# A nanobody against a Flavobacteriaceae alkylphosphonate utilization protein

The target was an alkylphosphonate utilization protein from Flavobacteriaceae, or possibly one domain of it. The site lay across short strands and their adjoining loops.

Target sequence: EDDENKVIHRDVNGVILSTGDSVVLIKDLKVKGSSMVAKQGTSVRNIRLDHENAEYIEGRVDGQTIVIITQYVKKI

Starting nanobody: QVQLQESGGGLVQPGGSLRLSCAASGDISSFFAMGWYRQSPGKQRELVATIFRRGTTVHVYSVKGRFTISRENAKNAWYLQMNSLKPEDTGVYYCHAEDLQGAESWGQGTQVTVSS

Folding the sequences together gives this model.
């Protein structure tokens, strides 16, 4: 079951991401539906993977859960 | 409580270089992140560069290629090498640390002025 639906998430350098990892934003991210901008250099701890989409992860910034494109992060 | 002290600021001509140092009163090897921020007149404090515990670095776009963050765990210190300085780099530079629990420490700031 797991193998058939496995989606691999990779940071900007191709490093594999796992749930629970920490990442840093390498670009400012506008949060859709909010006036918040997650600034370059913000660290995001304890990420969650979007198991349906290799492009996306989730993490908390300033108390909000945001969707983050994996190509805008580095694993730290 | 960890205390941070900046040094190395000053007055420099455009195109010049400065090296900022941040000395910590305690062991930095377990810090989550060590960084530099700056505040220009009339603006909010902004990130310049960060180095993370495992060595990954981030430099903001306005300084990438000109500034380099580094650290020396044995000296409980980290540094900002600033090359090709521009008037826009003028401001007060603060060192900053975040521990594994998310607690933050700040230095008191060192003035950097880039002017002819």
């Amino acid at each position: 079951e797991d193998d058939e639906n496995k989606v691999i998430h990779r940071d900007v350098n191709g490093v594999i991401l796992s749930t629970g990892d920490s990442v840093v934003l390498i670009k400012d991210l506008k949060v859709k539906g909010s006036s918040m901008v997650a600034k370059q250099g913000t660290s995001v701890r304890n990420i969650r993977l979007d198991h349906e989409n290799a492009e996306y992860i989730e993490g908390r910034v300033d108390g909000q859960t945001i969707v983050i494109i994996t190509q805008y992060v580095k694993k730290i | 409580q960890v205390q941070l002290q900046e040094s190395g600021g000053g007055l420099v001509q455009p195109g010049g270089s400065l090296r900022l140092s941040c000395a910590a009163s305690g062991d930095i090897s377990s810090f989550f992140a060590m960084g530099w921020y700056r505040q220009s007149p009339g603006k909010q404090r902004e990130l310049v560069a960060t180095i993370f515990r495992r060595g990954t670095t981030v430099h903001v776009y306005s300084v990438k290629g000109r500034f380099t963050i580094s650290r020396e765990n044995a000296k409980n210190a980290w540094y900002l090498q600033m090359n090709s300085l521009k008037p826009e780099d003028t401001g007060v530079y603060y060192c900053h640390a975040e521990d594994l629990q998310g607690a933050e420490s700040w230095g008191q700031g060192t003035q950097v002025t880039v002017s002819s």

Numbering is sequential along each chain, with no antibody scheme. On the target, the site included Ser22, Val24, Leu25, Gly41, Ser43, Arg45, Lys74 and Lys75 in strands, and Ile26, Gln40 and Ile76 in loops.

Nothing was measured in the lab: the structures were computed, and every effect was judged from how a prediction rated the interface. Each step mutated the template, meaning the best nanobody so far, and was compared with it.

## 1. R54K and G102A

Pairing R54K in CDR2 with G102A in CDR3 scored far below the template. Arg54 had hydrogen-bonded to the backbone of target Ile76, while Gly102 only grazed target Arg45. The variant could not be placed reliably. Lysine keeps the charge but lacks arginine's broad hydrogen-bonding head, which may have mattered.

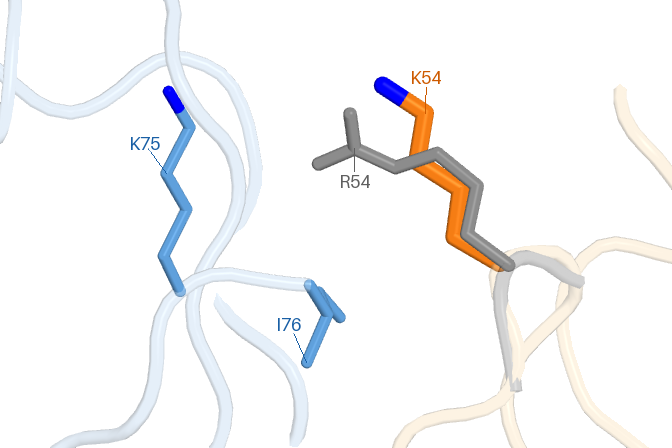
R54K overlaid on the template's pose near target Lys75 and Ile76, with the old side chain gray, the new one orange and target residues blue. Throughout, dashed lines are the polar contacts of just the one model drawn; only those that persist from model to model count as bonds in the text.

## 2. R54E and D99S

R54E with D99S in CDR3 was a far poorer predicted binder, again with an uncertain pose. Glutamate cannot donate a hydrogen bond as Arg54 did. Asp99 had bonded to target Arg45 through its backbone, which serine could in principle preserve, although a negative charge near that arginine was lost.

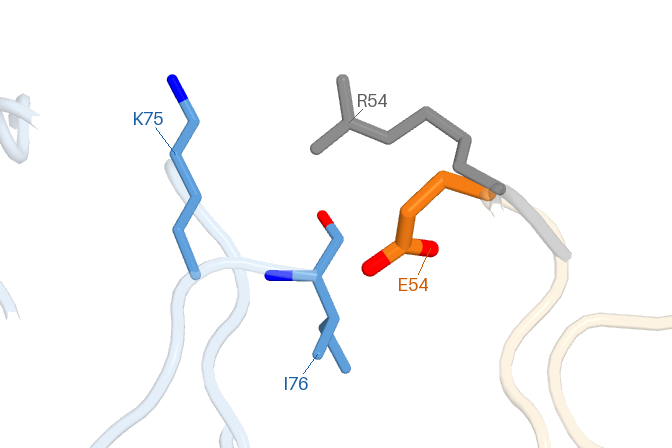
R54E overlaid on the template's pose beside target Lys75 and Ile76.

## 3. R54V and L100W

Combining R54V with L100W in CDR3 was expected to reduce affinity sharply. No dependable complex emerged. Valine has no polar group to offer target Ile76, and bulky tryptophan may have disturbed the backbone bond from Leu100 to target Arg45.

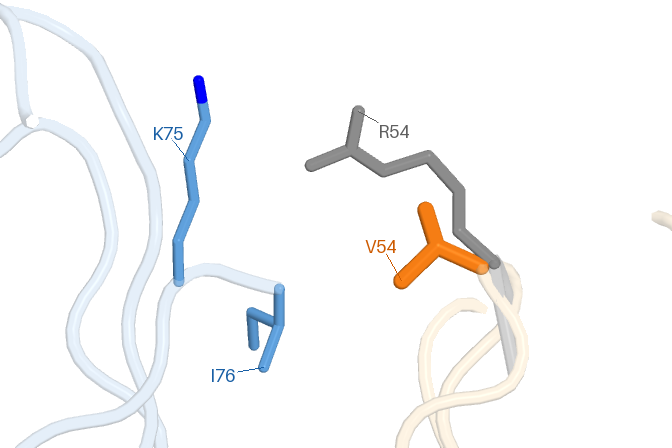
R54V on the template's pose, with target Lys75 and Ile76.

## 4. F52M and R54K

The CDR2 pair F52M and R54K came out far behind in the prediction, without a settled pose. Phe52 had rested on target Val24, Ser43 and Ile76, and flexible methionine may cover that surface less well than a flat ring. Every Arg54 replacement had now fared badly, though none was tested alone.

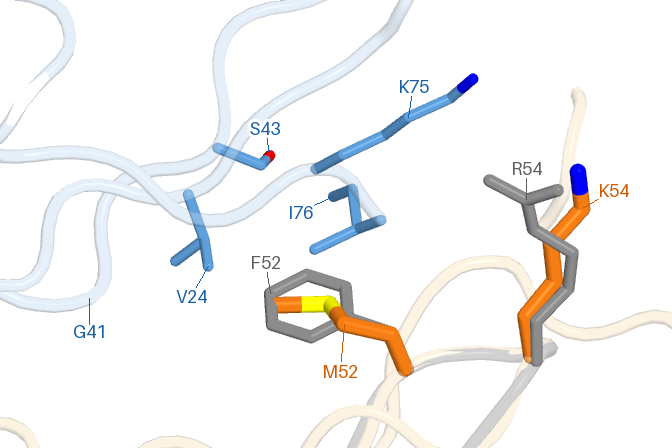
F52M and R54K on the template's pose, with target Val24, Gly41, Ser43, Lys75 and Ile76.

## 5. F32L and T56I

F32L in CDR1, together with T56I in CDR2, scored below the template. Phe32 had spanned target Ser22, Ser43, Arg45 and Ile76; leucine only brushed the last three. Ile56 kept threonine's contacts with target Lys74 and Ile76, so the lost ring seemed the likelier cause. Contacts shifted elsewhere too: the nanobody's Leu47 and Val58 gained packing on target Gln40, while His59 lost its backbone bond to it.

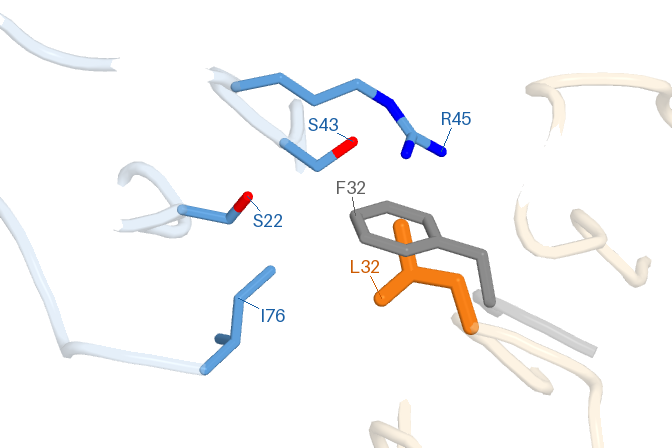
F32L beside target Ser22, Ser43, Arg45 and Ile76.

## 6. F32S and T56Q

F32S plus T56Q was predicted to diminish binding severely, and the pose was unreliable. Serine is too small to cover the patch under Phe32, and glutamine put a longer polar chain where Thr56 had lain against target Lys74 and Ile76.

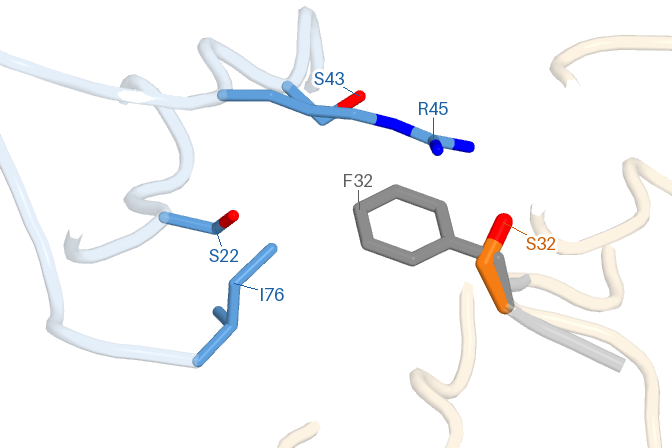
F32S on the template's pose, facing target Ser22, Ser43, Arg45 and Ile76.

## 7. F52W and L100V

With F52W and L100V, the nanobody was a much poorer predicted binder. It had no trustworthy pose to inspect. Tryptophan may have been too large for Phe52's place over target Val24 and Ile76, or branched valine may have strained the CDR3 backbone beside target Arg45.

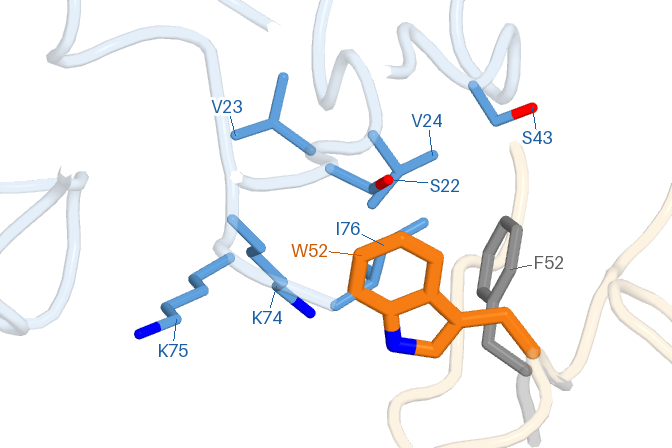
F52W on the template's pose, among target residues including Val24, Ser43 and Ile76.

## 8. F32I and F52Q

F32I and F52Q together scored far below the template. They removed both rings that had shared target Ser43 and Ile76, plausibly taking away the core of the interface. The nanobody's position became uncertain.

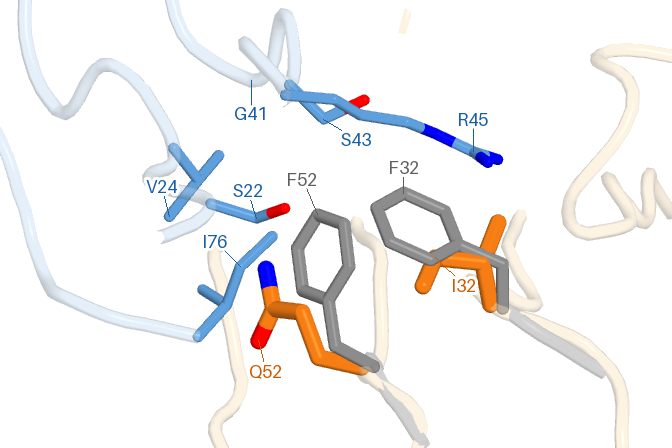
F32I and F52Q on the template's pose, with target Ser22, Val24, Gly41, Ser43, Arg45 and Ile76.

## 9. T56V and G102Y

T56V with G102Y came out ahead in the prediction and became the new template. Valine, shaped like threonine but nonpolar, kept the contacts with target Lys74 and Ile76. Tyr102 packed against target Arg45, which glycine had hardly reached. Aromatic rings pair well with arginine's flat, charged head, so this may explain the gain, though neither mutation was isolated.

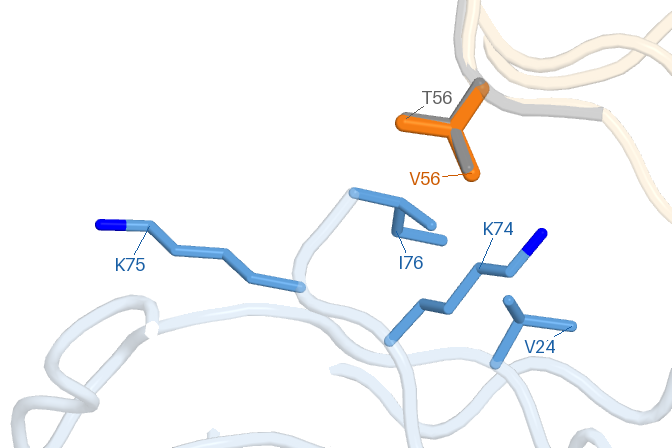
T56V beside target Val24, Lys74, Lys75 and Ile76.

## 10. V58F and L100F

Adding V58F in CDR2 and L100F was expected to enhance affinity, and both were carried forward. Val58 had touched only target Val24, whereas phenylalanine also reached Ile26, Gln40 and Gly41. That wider, partly hydrophobic footprint may have outweighed the loss of the His59 backbone bond to target Gln40. Phe100 retained leucine's backbone bond to target Arg45.

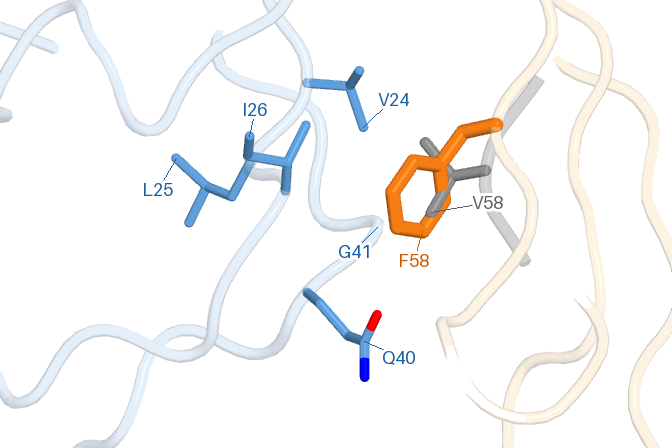
V58F with target Val24, Leu25, Ile26, Gln40 and Gly41.

## 11. F52W and F58V

F52W alongside the reversion F58V scored far below the template, with no credible pose. Position 58 gave up its broad ring, but valine there had been compatible with a defined complex earlier. Suspicion therefore fell more on Trp52, which had now twice accompanied a lost pose.

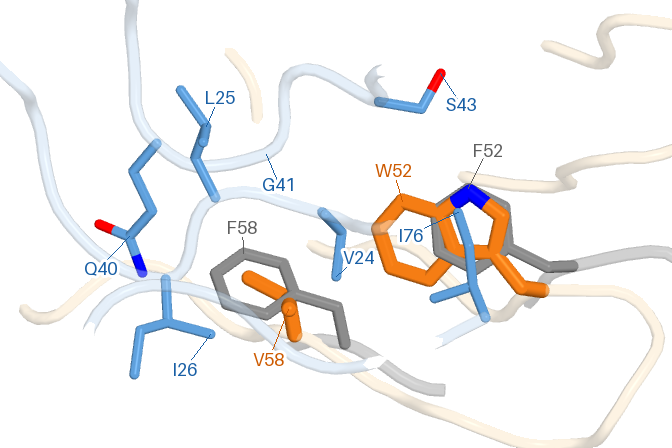
F58V and F52W with target Val24, Leu25, Ile26, Gln40, Gly41, Ser43 and Ile76.

## 12. F31L and Q101S

F31L in CDR1 and Q101S in CDR3 were predicted to boost binding, and both entered the template. Neither original residue had consistently touched the target. Leu31 still did not, and Ser101 only skimmed target Arg45, so the contacts did not explain the gain.

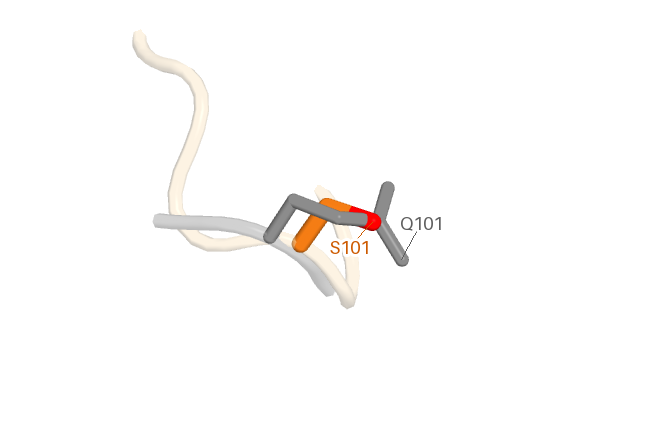
Q101S, with no target residue close enough to be drawn.

## 13. F32E and Y102N

F32E with Y102N came out far behind in the prediction and could not be placed with confidence. Both removed rings had packed on target Arg45. Glutamate might have paired with that arginine, but charge apparently could not replace the lost aromatic surfaces.

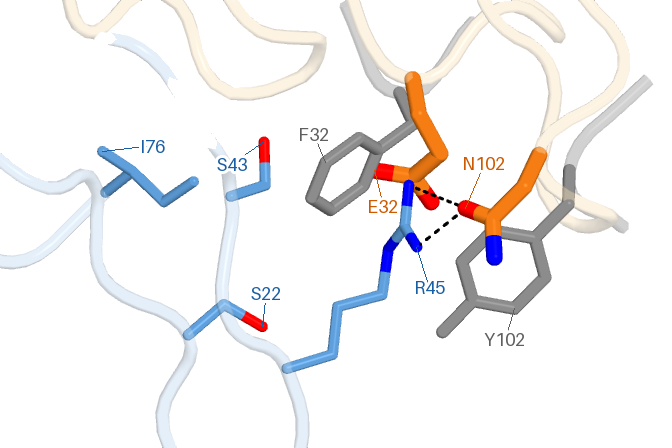
F32E and Y102N with target Ser22, Ser43, Arg45 and Ile76.

## 14. F32L and D99Y

F32L combined with D99Y was expected to reduce affinity greatly. Of Phe32's target partners, leucine retained only Arg45. Tyr99 preserved the backbone bond to that arginine but lacked aspartate's charge. CDR2 also loosened: Phe52 left target Ser43, Arg54 lost its bond to target Ile76, and Phe58 left target Val24. Phe32 may thus help seat the neighboring loop.

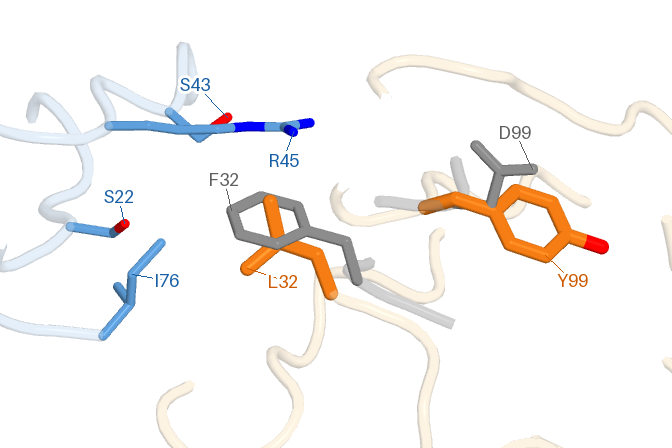
F32L and D99Y with target Ser22, Ser43, Arg45 and Ile76.

## 15. F32S and E98A

Introducing F32S with E98A in CDR3 gave a far poorer predicted binder and an unresolved pose. Target Arg45 was deprived of both the Phe32 ring and its salt bridge with Glu98. Serine at 32 had already been part of a large setback, so the salt bridge's own worth remained unclear.

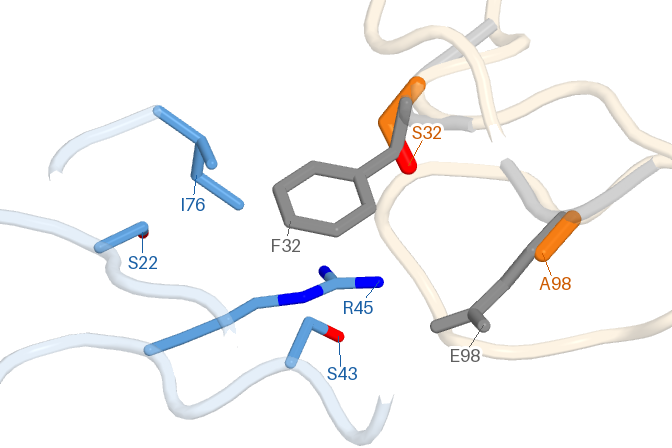
F32S and E98A on the template's pose, with target Ser22, Ser43, Arg45 and Ile76.

## 16. F58L and F100W

F58L with F100W scored far below the template. Leu58 held on to target Ile26 but lost Val24, Gln40 and Gly41, while Trp100 kept the backbone bond to target Arg45. The nanobody's Leu47, Phe52 and Val60 also lost contact with target Gly41, Ser43 and Gln40, respectively. The smaller side chain at 58 could account for this, although both Trp100 variants fared badly.

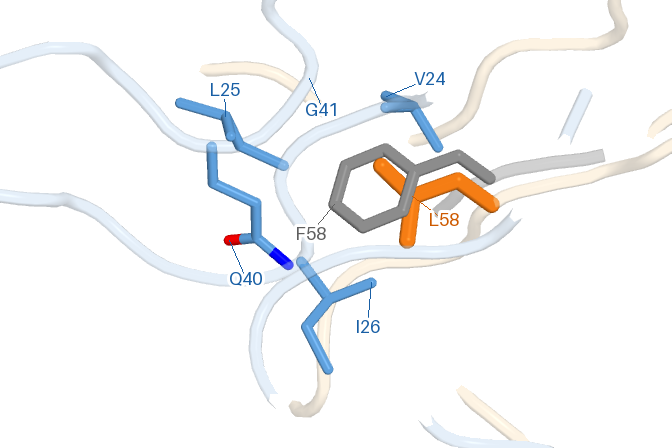
F58L beside target Val24, Leu25, Ile26, Gln40 and Gly41.

## The resulting design

The best design came from step 12 and carried F31L, T56V, V58F, L100F, Q101S and G102Y. It scored far above the starting nanobody, with a confidently predicted interface.

Final nanobody: QVQLQESGGGLVQPGGSLRLSCAASGDISSLFAMGWYRQSPGKQRELVATIFRRGVTFHVYSVKGRFTISRENAKNAWYLQMNSLKPEDTGVYYCHAEDFSYAESWGQGTQVTVSS

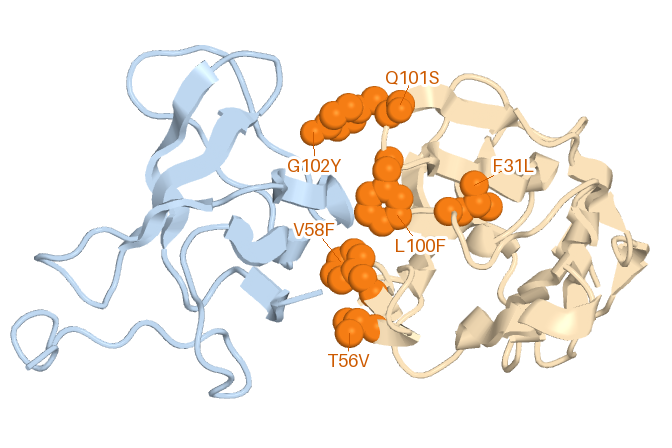
The final complex, with the target pale blue, the nanobody pale orange and mutated side chains as orange spheres.

## What this target wants

The predictions favored phenylalanines at nanobody positions 32, 52 and 58, covering the target from Ser22 and Arg45, across Ser43, Ile76 and Val24, to Ile26 and Gln40. Beside them, they favored Arg54 bonding to the backbone of target Ile76, and compact Val56 against target Lys74 and Ile76. The nanobody's Thr57 and Tyr61 added backbone bonds to target Lys74 and Gln40.

Around target Arg45, the favored CDR3 supplied a salt bridge from Glu98, backbone bonds from Asp99 and Phe100, and the ring of Tyr102.

The predictions argued against nonaromatic residues at 32 or 52, shrinking Phe58, replacing Arg54, and tryptophan at 52 or 100. Because mutations always came in pairs, each of these preferences remains an inference.